The target was the bacterial sulfur reduction protein DsrE, and the binder was a 119-residue nanobody (VHH).

Target sequence: MNIEKVAFIVNETENCWQALRSAFGCMVDNLWCGVFFVGCNIEIHYSQLSEEEFREHLESFAVDFEAEIYTNVKADADKYDHVKYLSLEDMIPKIRTYQLIVPF

Starting nanobody: QWQLVESGGGLVQAGGSLRLSCTASGFTVSEYLVGWYRQTAGNEREWVAVITHRGLILYADSVKGRFTISRDNAKNTVYLQMNSLKPEDTAVYYCATTEGRGGPGFAYWGQGTPVTVSS

Predicted starting complex, target first:
Amino acid sequence: MNIEKVAFIVNETENCWQALRSAFGCMVDNLWCGVFFVGCNIEIHYSQLSEEEFREHLESFAVDFEAEIYTNVKADADKYDHVKYLSLEDMIPKIRTYQLIVPF
Amino acid sequence: QWQLVESGGGLVQAGGSLRLSCTASGFTVSEYLVGWYRQTAGNEREWVAVITHRGLILYADSVKGRFTISRDNAKNTVYLQMNSLKPEDTAVYYCATTEGRGGPGFAYWGQGTPVTVSS
Repeated sequence: MNIEKVAFIVNETENCWQALRSAFGCMVDNLWCGVFFVGCNIEIHYSQLSEEEFREHLESFAVDFEAEIYTNVKADADKYDHVKYLSLEDMIPKIRTYQLIVPF
Repeated sequence: QWQLVESGGGLVQAGGSLRLSCTASGFTVSEYLVGWYRQTAGNEREWVAVITHRGLILYADSVKGRFTISRDNAKNTVYLQMNSLKPEDTAVYYCATTEGRGGPGFAYWGQGTPVTVSS
């Protein structure tokens, strides 16, 4: 009834930006958001953003809204500040702390 | 201690312009995300625009191209320039800020400034 926490699960690279945009919509409505990239690379190919603009959005999600951003692809966690690595096994209990799960 | 005060609302004809101000006290606006919201009677608040601490700006689709958010750090004030106003922009406009404190985003809200757009 009172949803406060929403997890966005992204497992297709082409949906990365759309999922982040949807998470932003939740965050401006004062919801806790977590974005979990599973088995896919974080890529901006399907956005009209430069690499620098994309990094600024990630920082805003993590710093300004305190959103949680995870991936199980270690190279992406190394590449992007504010994106943290979790194995799939460790992601499951973290995802379960959220009340609503939205697949992308 | 933290306060936000909106001003600049009023009555304007469709097609006109207004500039709203959000002046902060107790904190520095450039250190936090500041957003504008609006609310009509009987409805939930609707997000309009945000400016982040690093100056990234985002708009709701309904106002993109007509509204501009900006920040004046010397005056500790965030502005919303509203151009090409429509009757559906009629609302009470609020500014709000985050503390970045591990909870849902906006913790502090102003009291609102009413805007009426007549046809």

The site on DsrE was mostly helical, with an aromatic and aliphatic patch (F24, M27, V28, F61, F65) beside an acid-rich stretch (E56, E59, D64). Loop residues N30, L31 and E66 and strand residue W32 bordered it. Numbering runs sequentially along each chain and follows no antibody scheme. Every structure and binding outcome described here came from computation, with no experimental measurement.

## Round 1: F106->N

Nanobody F106, in CDR3, hydrogen-bonded through its backbone to target N30. The model estimated that F106->N diminished binding relative to the starting design. The variant could not be placed reliably, so its contacts offered no explanation.

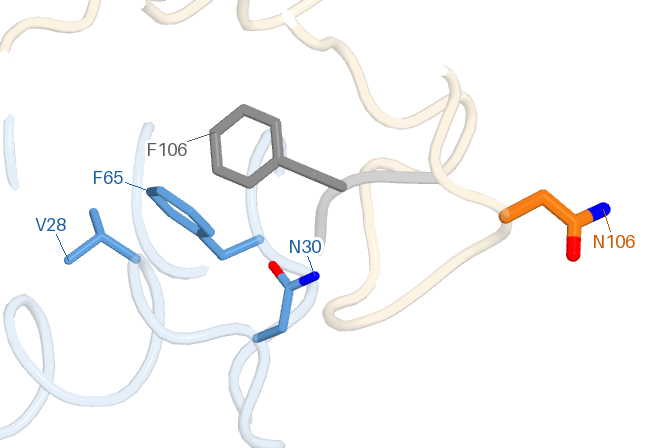
F106->N laid onto the earlier pose near target V28, N30 and F65, with the old side chain gray, the new one orange and target residues blue. The close-ups each come from a single predicted structure, whose polar contacts are dashed; a bond that most other predictions lack is treated as absent in the text.

## Round 2: L33->H

L33->H altered a CDR1 leucine that rested against target D64 and F65. Predicted affinity was about the same as for the starting design, and leucine was retained. H33 kept both contacts and hydrogen-bonded to D64. The pose shifted, adding interactions that included a salt bridge from nanobody D61 to target R21, without net benefit.

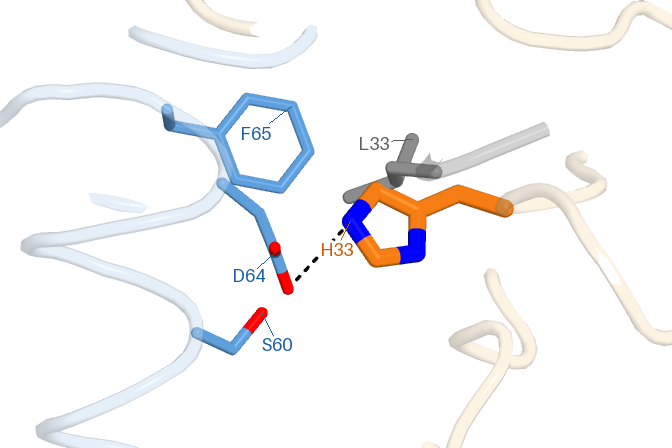
L33->H with target S60, D64 and F65.

## Round 3: R101->K

R101 in CDR3 only grazed target E66. The R101->K variant was expected to bind less tightly than the starting design. No dependable pose emerged, and the cost of this charge-preserving mutation remained unexplained.

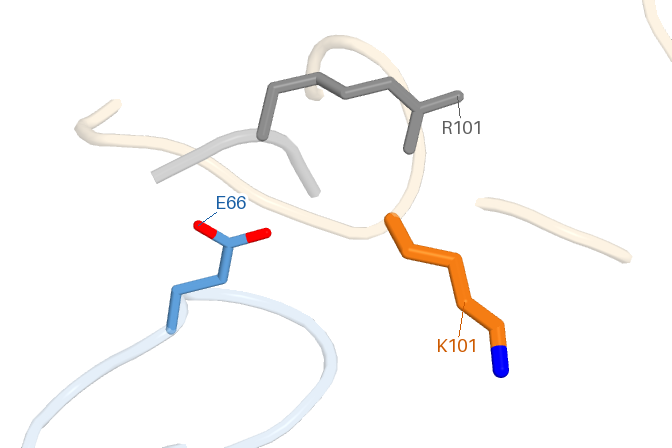
R101->K laid onto the earlier pose, with target E66.

## Round 4: T52->I

T52 in CDR2 lay in marginal contact with target S60 and D64. The T52->I variant was predicted to bind less strongly than the starting design. Its placement was uncertain, but a larger side chain lacking a hydroxyl may have suited these polar neighbours poorly.

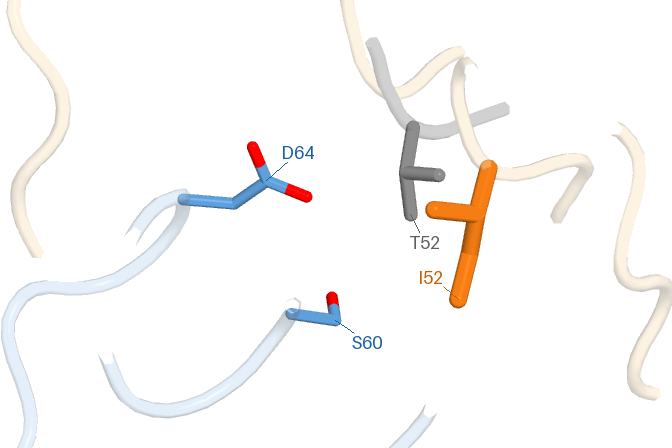
T52->I with target S60 and D64.

## Round 5: L56->F

L56 in CDR2 leaned on target H57. L56->F made for a worse predicted binder than the starting design. Phenylalanine may have been too bulky here, although no trustworthy pose was available to confirm it.

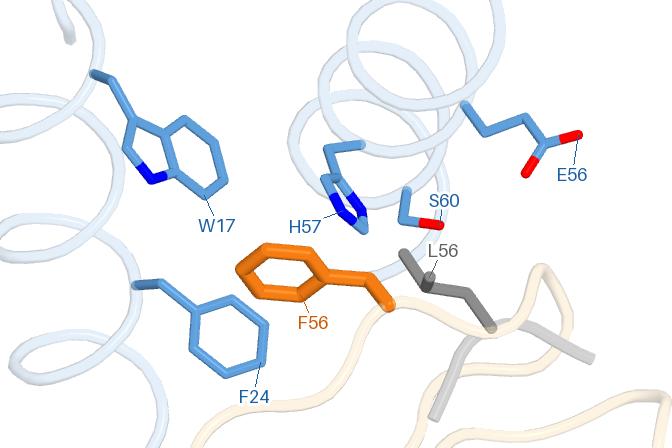
L56->F with target W17, F24, E56, H57 and S60.

## Round 6: G103->W

G103 in CDR3 brushed target W32 and E66. Modelled with the target, the G103->W variant appeared to bind more weakly than the starting design. Its binding mode was unresolved. Tryptophan could have crowded the interface or restricted a backbone shape available to glycine.

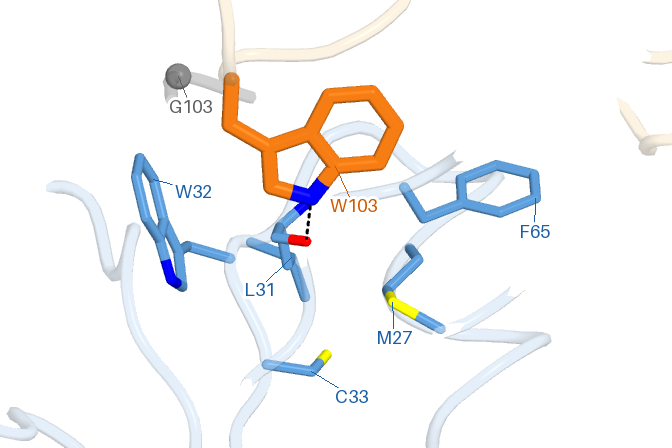
G103->W with target M27, L31, W32, C33 and F65.

## Round 7: H53->N

H53 in CDR2 contacted target V63 and D64, hydrogen-bonding to the latter. The model estimated that H53->N weakened binding, so the starting design remained the best design so far. Asparagine may have lacked the ring's packing surface, though the pose was too uncertain to tell.

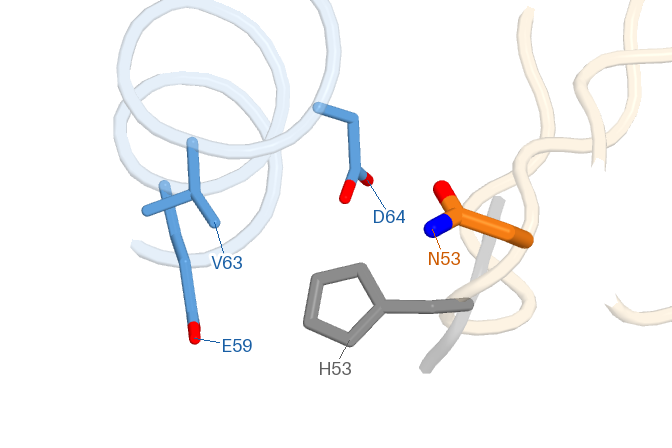
H53->N with target E59, V63 and D64.

## Round 8: L58->N

L58->N replaced a CDR2 leucine lying against target F24 and H57. Predicted affinity improved, and the mutation was carried forward. N58 retained only the F24 contact, while nanobody T52 settled against target D64. The gain may therefore have reflected better seating of CDR2 as a whole.

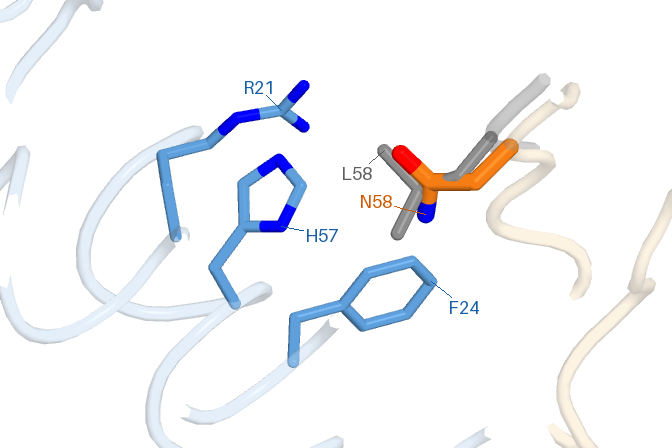
L58->N with target R21, F24 and H57.

## Round 9: N58->Y

The newly installed N58, touching target F24, was mutated again. The N58->Y variant was expected to bind more tightly than the best design so far, and replaced it. Y58 packed against target F24, H57 and F61 and hydrogen-bonded to H57 and S60. Nanobody D61 gained a salt bridge to target R21, while nanobody V50 and H53 lost contact with target F24 and V63, respectively. A hydroxyl-bearing ring probably suited this mixed aromatic and polar surface better than either leucine or asparagine.

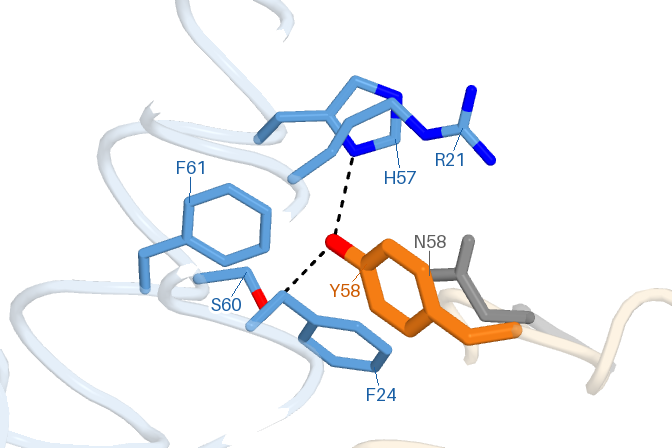
N58->Y with target R21, F24, H57, S60 and F61.

## Round 10: F106->N

F106->N was next made in the Y58 design, where the F106 backbone still bonded to target N30. The variant was predicted to bind less strongly and was dropped. N106 had no persistent target contact, and the salt bridge to target R21 disappeared. The phenyl ring may have helped hold the CDR3 backbone in place.

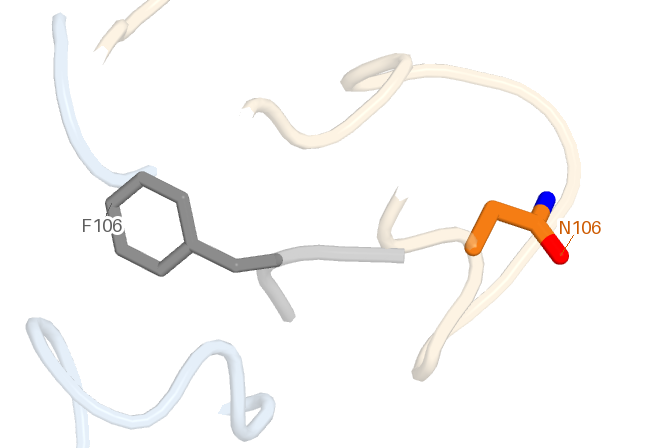
F106->N with the old binder laid onto the new pose and no target residue close enough to draw.

## Round 11: L33->I

Nanobody L33 still lay against target D64 and F65. L33->I made for a worse predicted binder than the best design so far. I33 kept both contacts, but nanobody T52 left target D64, nanobody Y58 lost its bond to target S60, and the salt bridge to target R21 broke. Branching closer to the backbone may have nudged the interface out of register.

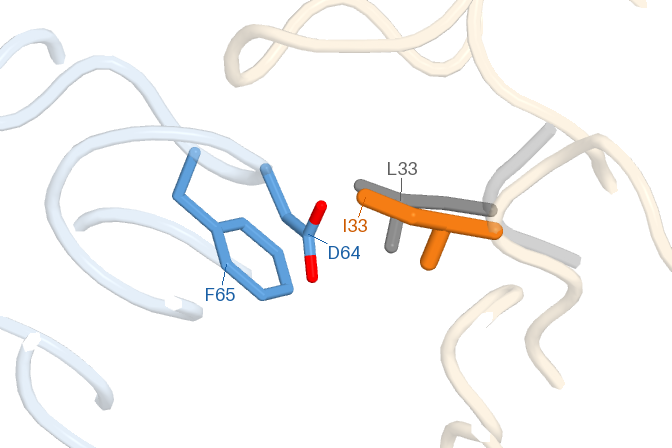
L33->I with target D64 and F65.

## Round 12: L33->S

L33->S put a small polar residue in place of the leucine covering target D64 and F65. In the modelled complex, the variant seemed a weaker binder than the best design so far, and leucine stayed. S33 scarcely reached either residue, and nanobody T52 again left D64. New packing of nanobody V50 on target F24, and of nanobody F106 on target V28 and F65, apparently did not compensate.

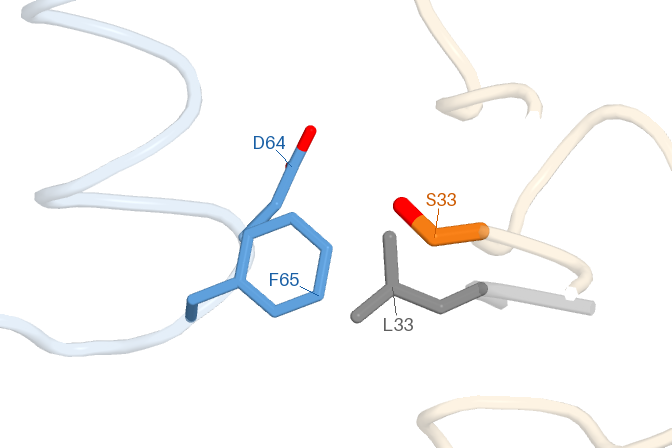
L33->S with target D64 and F65.

## Round 13: G105->N

G105 in CDR3 made only glancing contact with target N30. The model estimated that G105->N boosted binding, and it was kept alongside Y58. N105 merely skimmed target N30 and W32, and the salt bridge to target R21 was lost, so the contacts did not explain the gain.

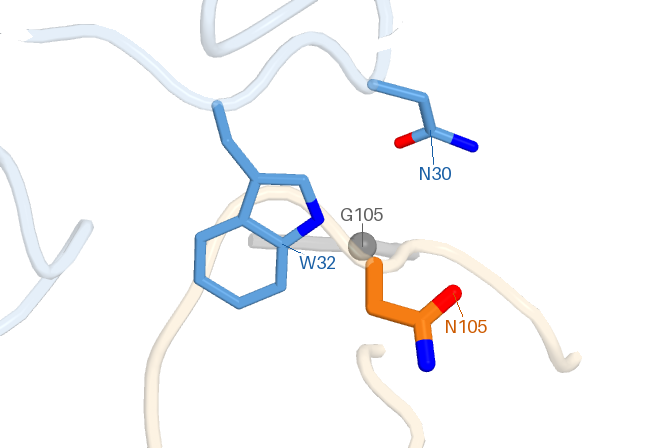
G105->N with target N30 and W32.

## Round 14: F106->N

F106->N was repeated beside N105, with the F106 backbone again bonded to target N30. Predicted affinity declined from that of the best design so far. N106 hardly contacted N30, nanobody G103 lost a backbone hydrogen bond to target D64, and nanobody P104 withdrew from target M27. These losses again suggested that phenylalanine supported the loop's shape.

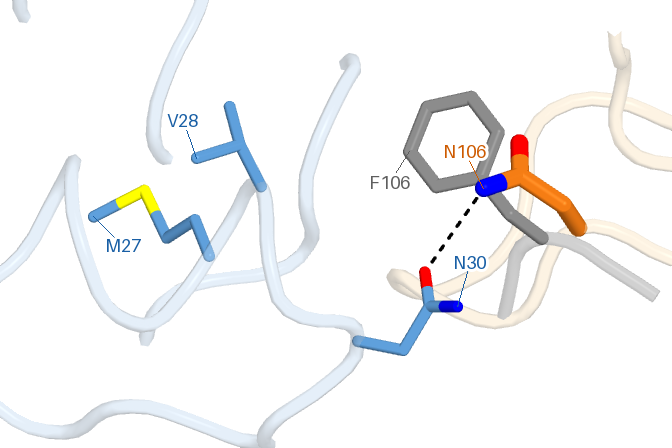
F106->N with target M27, V28 and N30.

## Round 15: P104->Y

P104 in CDR3 nestled among target M27, N30, L31 and W32. The P104->Y variant was expected to bind far less tightly than the best design so far, and was discarded. Y104 contacted target N30 and F65, while hydrogen bonds from nanobody T52 and G103 to target D64 were lost. Proline's compact, rigid ring probably both fitted this recess and set the neighbouring backbone.

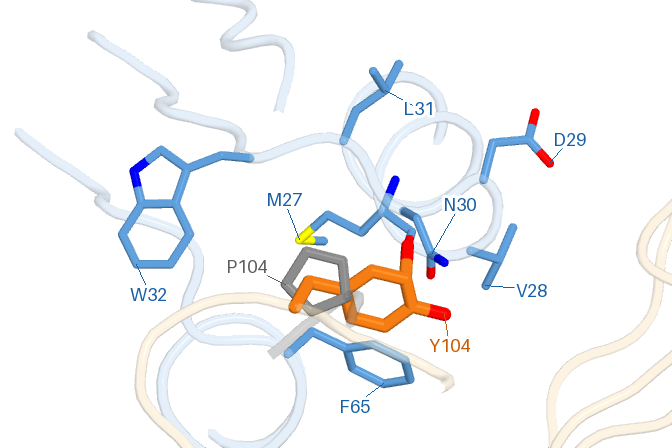
P104->Y with target M27, V28, D29, N30, L31, W32 and F65.

## Round 16: L56->H

Nanobody L56 now rested on target E56. Modelled with the target, the L56->H variant appeared to bind more strongly than the best design so far, and was adopted. H56 packed against target S60 and hydrogen-bonded to target D64, while nanobody H53 lost its own bond to D64. Nanobody V50 gained contact with target F65, and nanobody R54 with target V63 and D64. A polar ring probably suited this acidic edge better than leucine or phenylalanine, although the latter was tested in an earlier background.

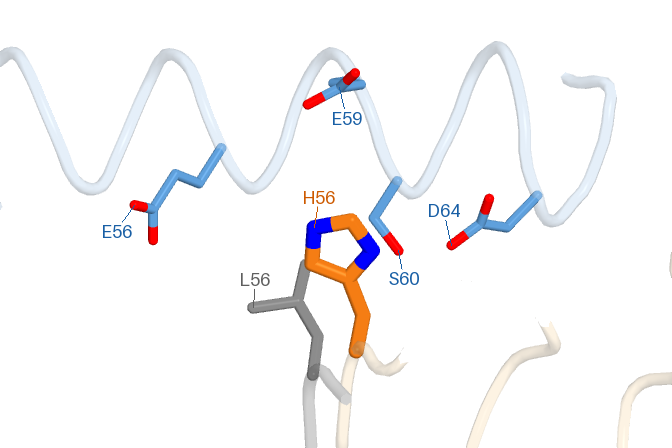
L56->H with target E56, E59, S60 and D64.

## Final design and target preferences

The best design overall carried L56->H/L58->Y/G105->N. It was predicted to bind far better than the starting design, and its interface was modelled with confidence.

Final nanobody: QWQLVESGGGLVQAGGSLRLSCTASGFTVSEYLVGWYRQTAGNEREWVAVITHRGHIYYADSVKGRFTISRDNAKNTVYLQMNSLKPEDTAVYYCATTEGRGGPNFAYWGQGTPVTVSS

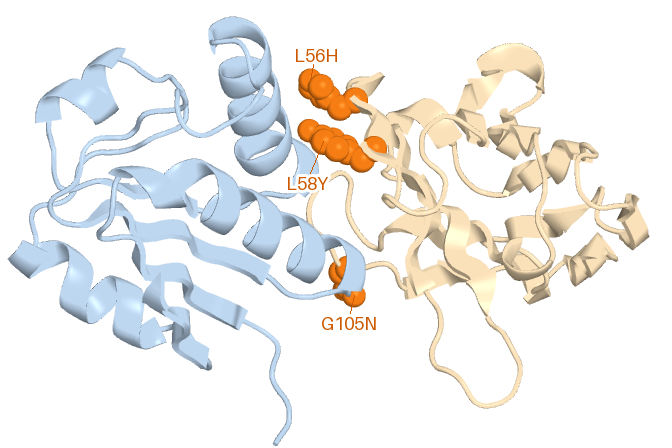
The whole final complex, with the target pale blue, the binder pale orange and side chains that differ from the start as orange spheres.

The predictions favored a binder that surrounded target D64 with polar partners: hydrogen bonds from T52, H56 and the G103 backbone, and a salt bridge from R54, which also paired with target E59. At binder position 58 they favored tyrosine, which combined aromatic packing on target F24 and F61 with hydrogen bonds to target H57 and S60. Framework Y37 and W47, never varied, engaged target V28, with W47 also covering F24.

In CDR3, the preferred residues were glycine at 103, proline at 104 against the target's M27 to W32 segment, asparagine at 105 and phenylalanine at 106. Binder position 33 accepted leucine or histidine over target D64 and F65, whereas isoleucine and serine were disfavored. The predictions also argued against large aromatics at binder positions 103 and especially 104, phenylalanine at 56, isoleucine at 52, asparagine at 53 or 106, and lysine at 101. A salt bridge to target R21 was not needed for improved predicted binding.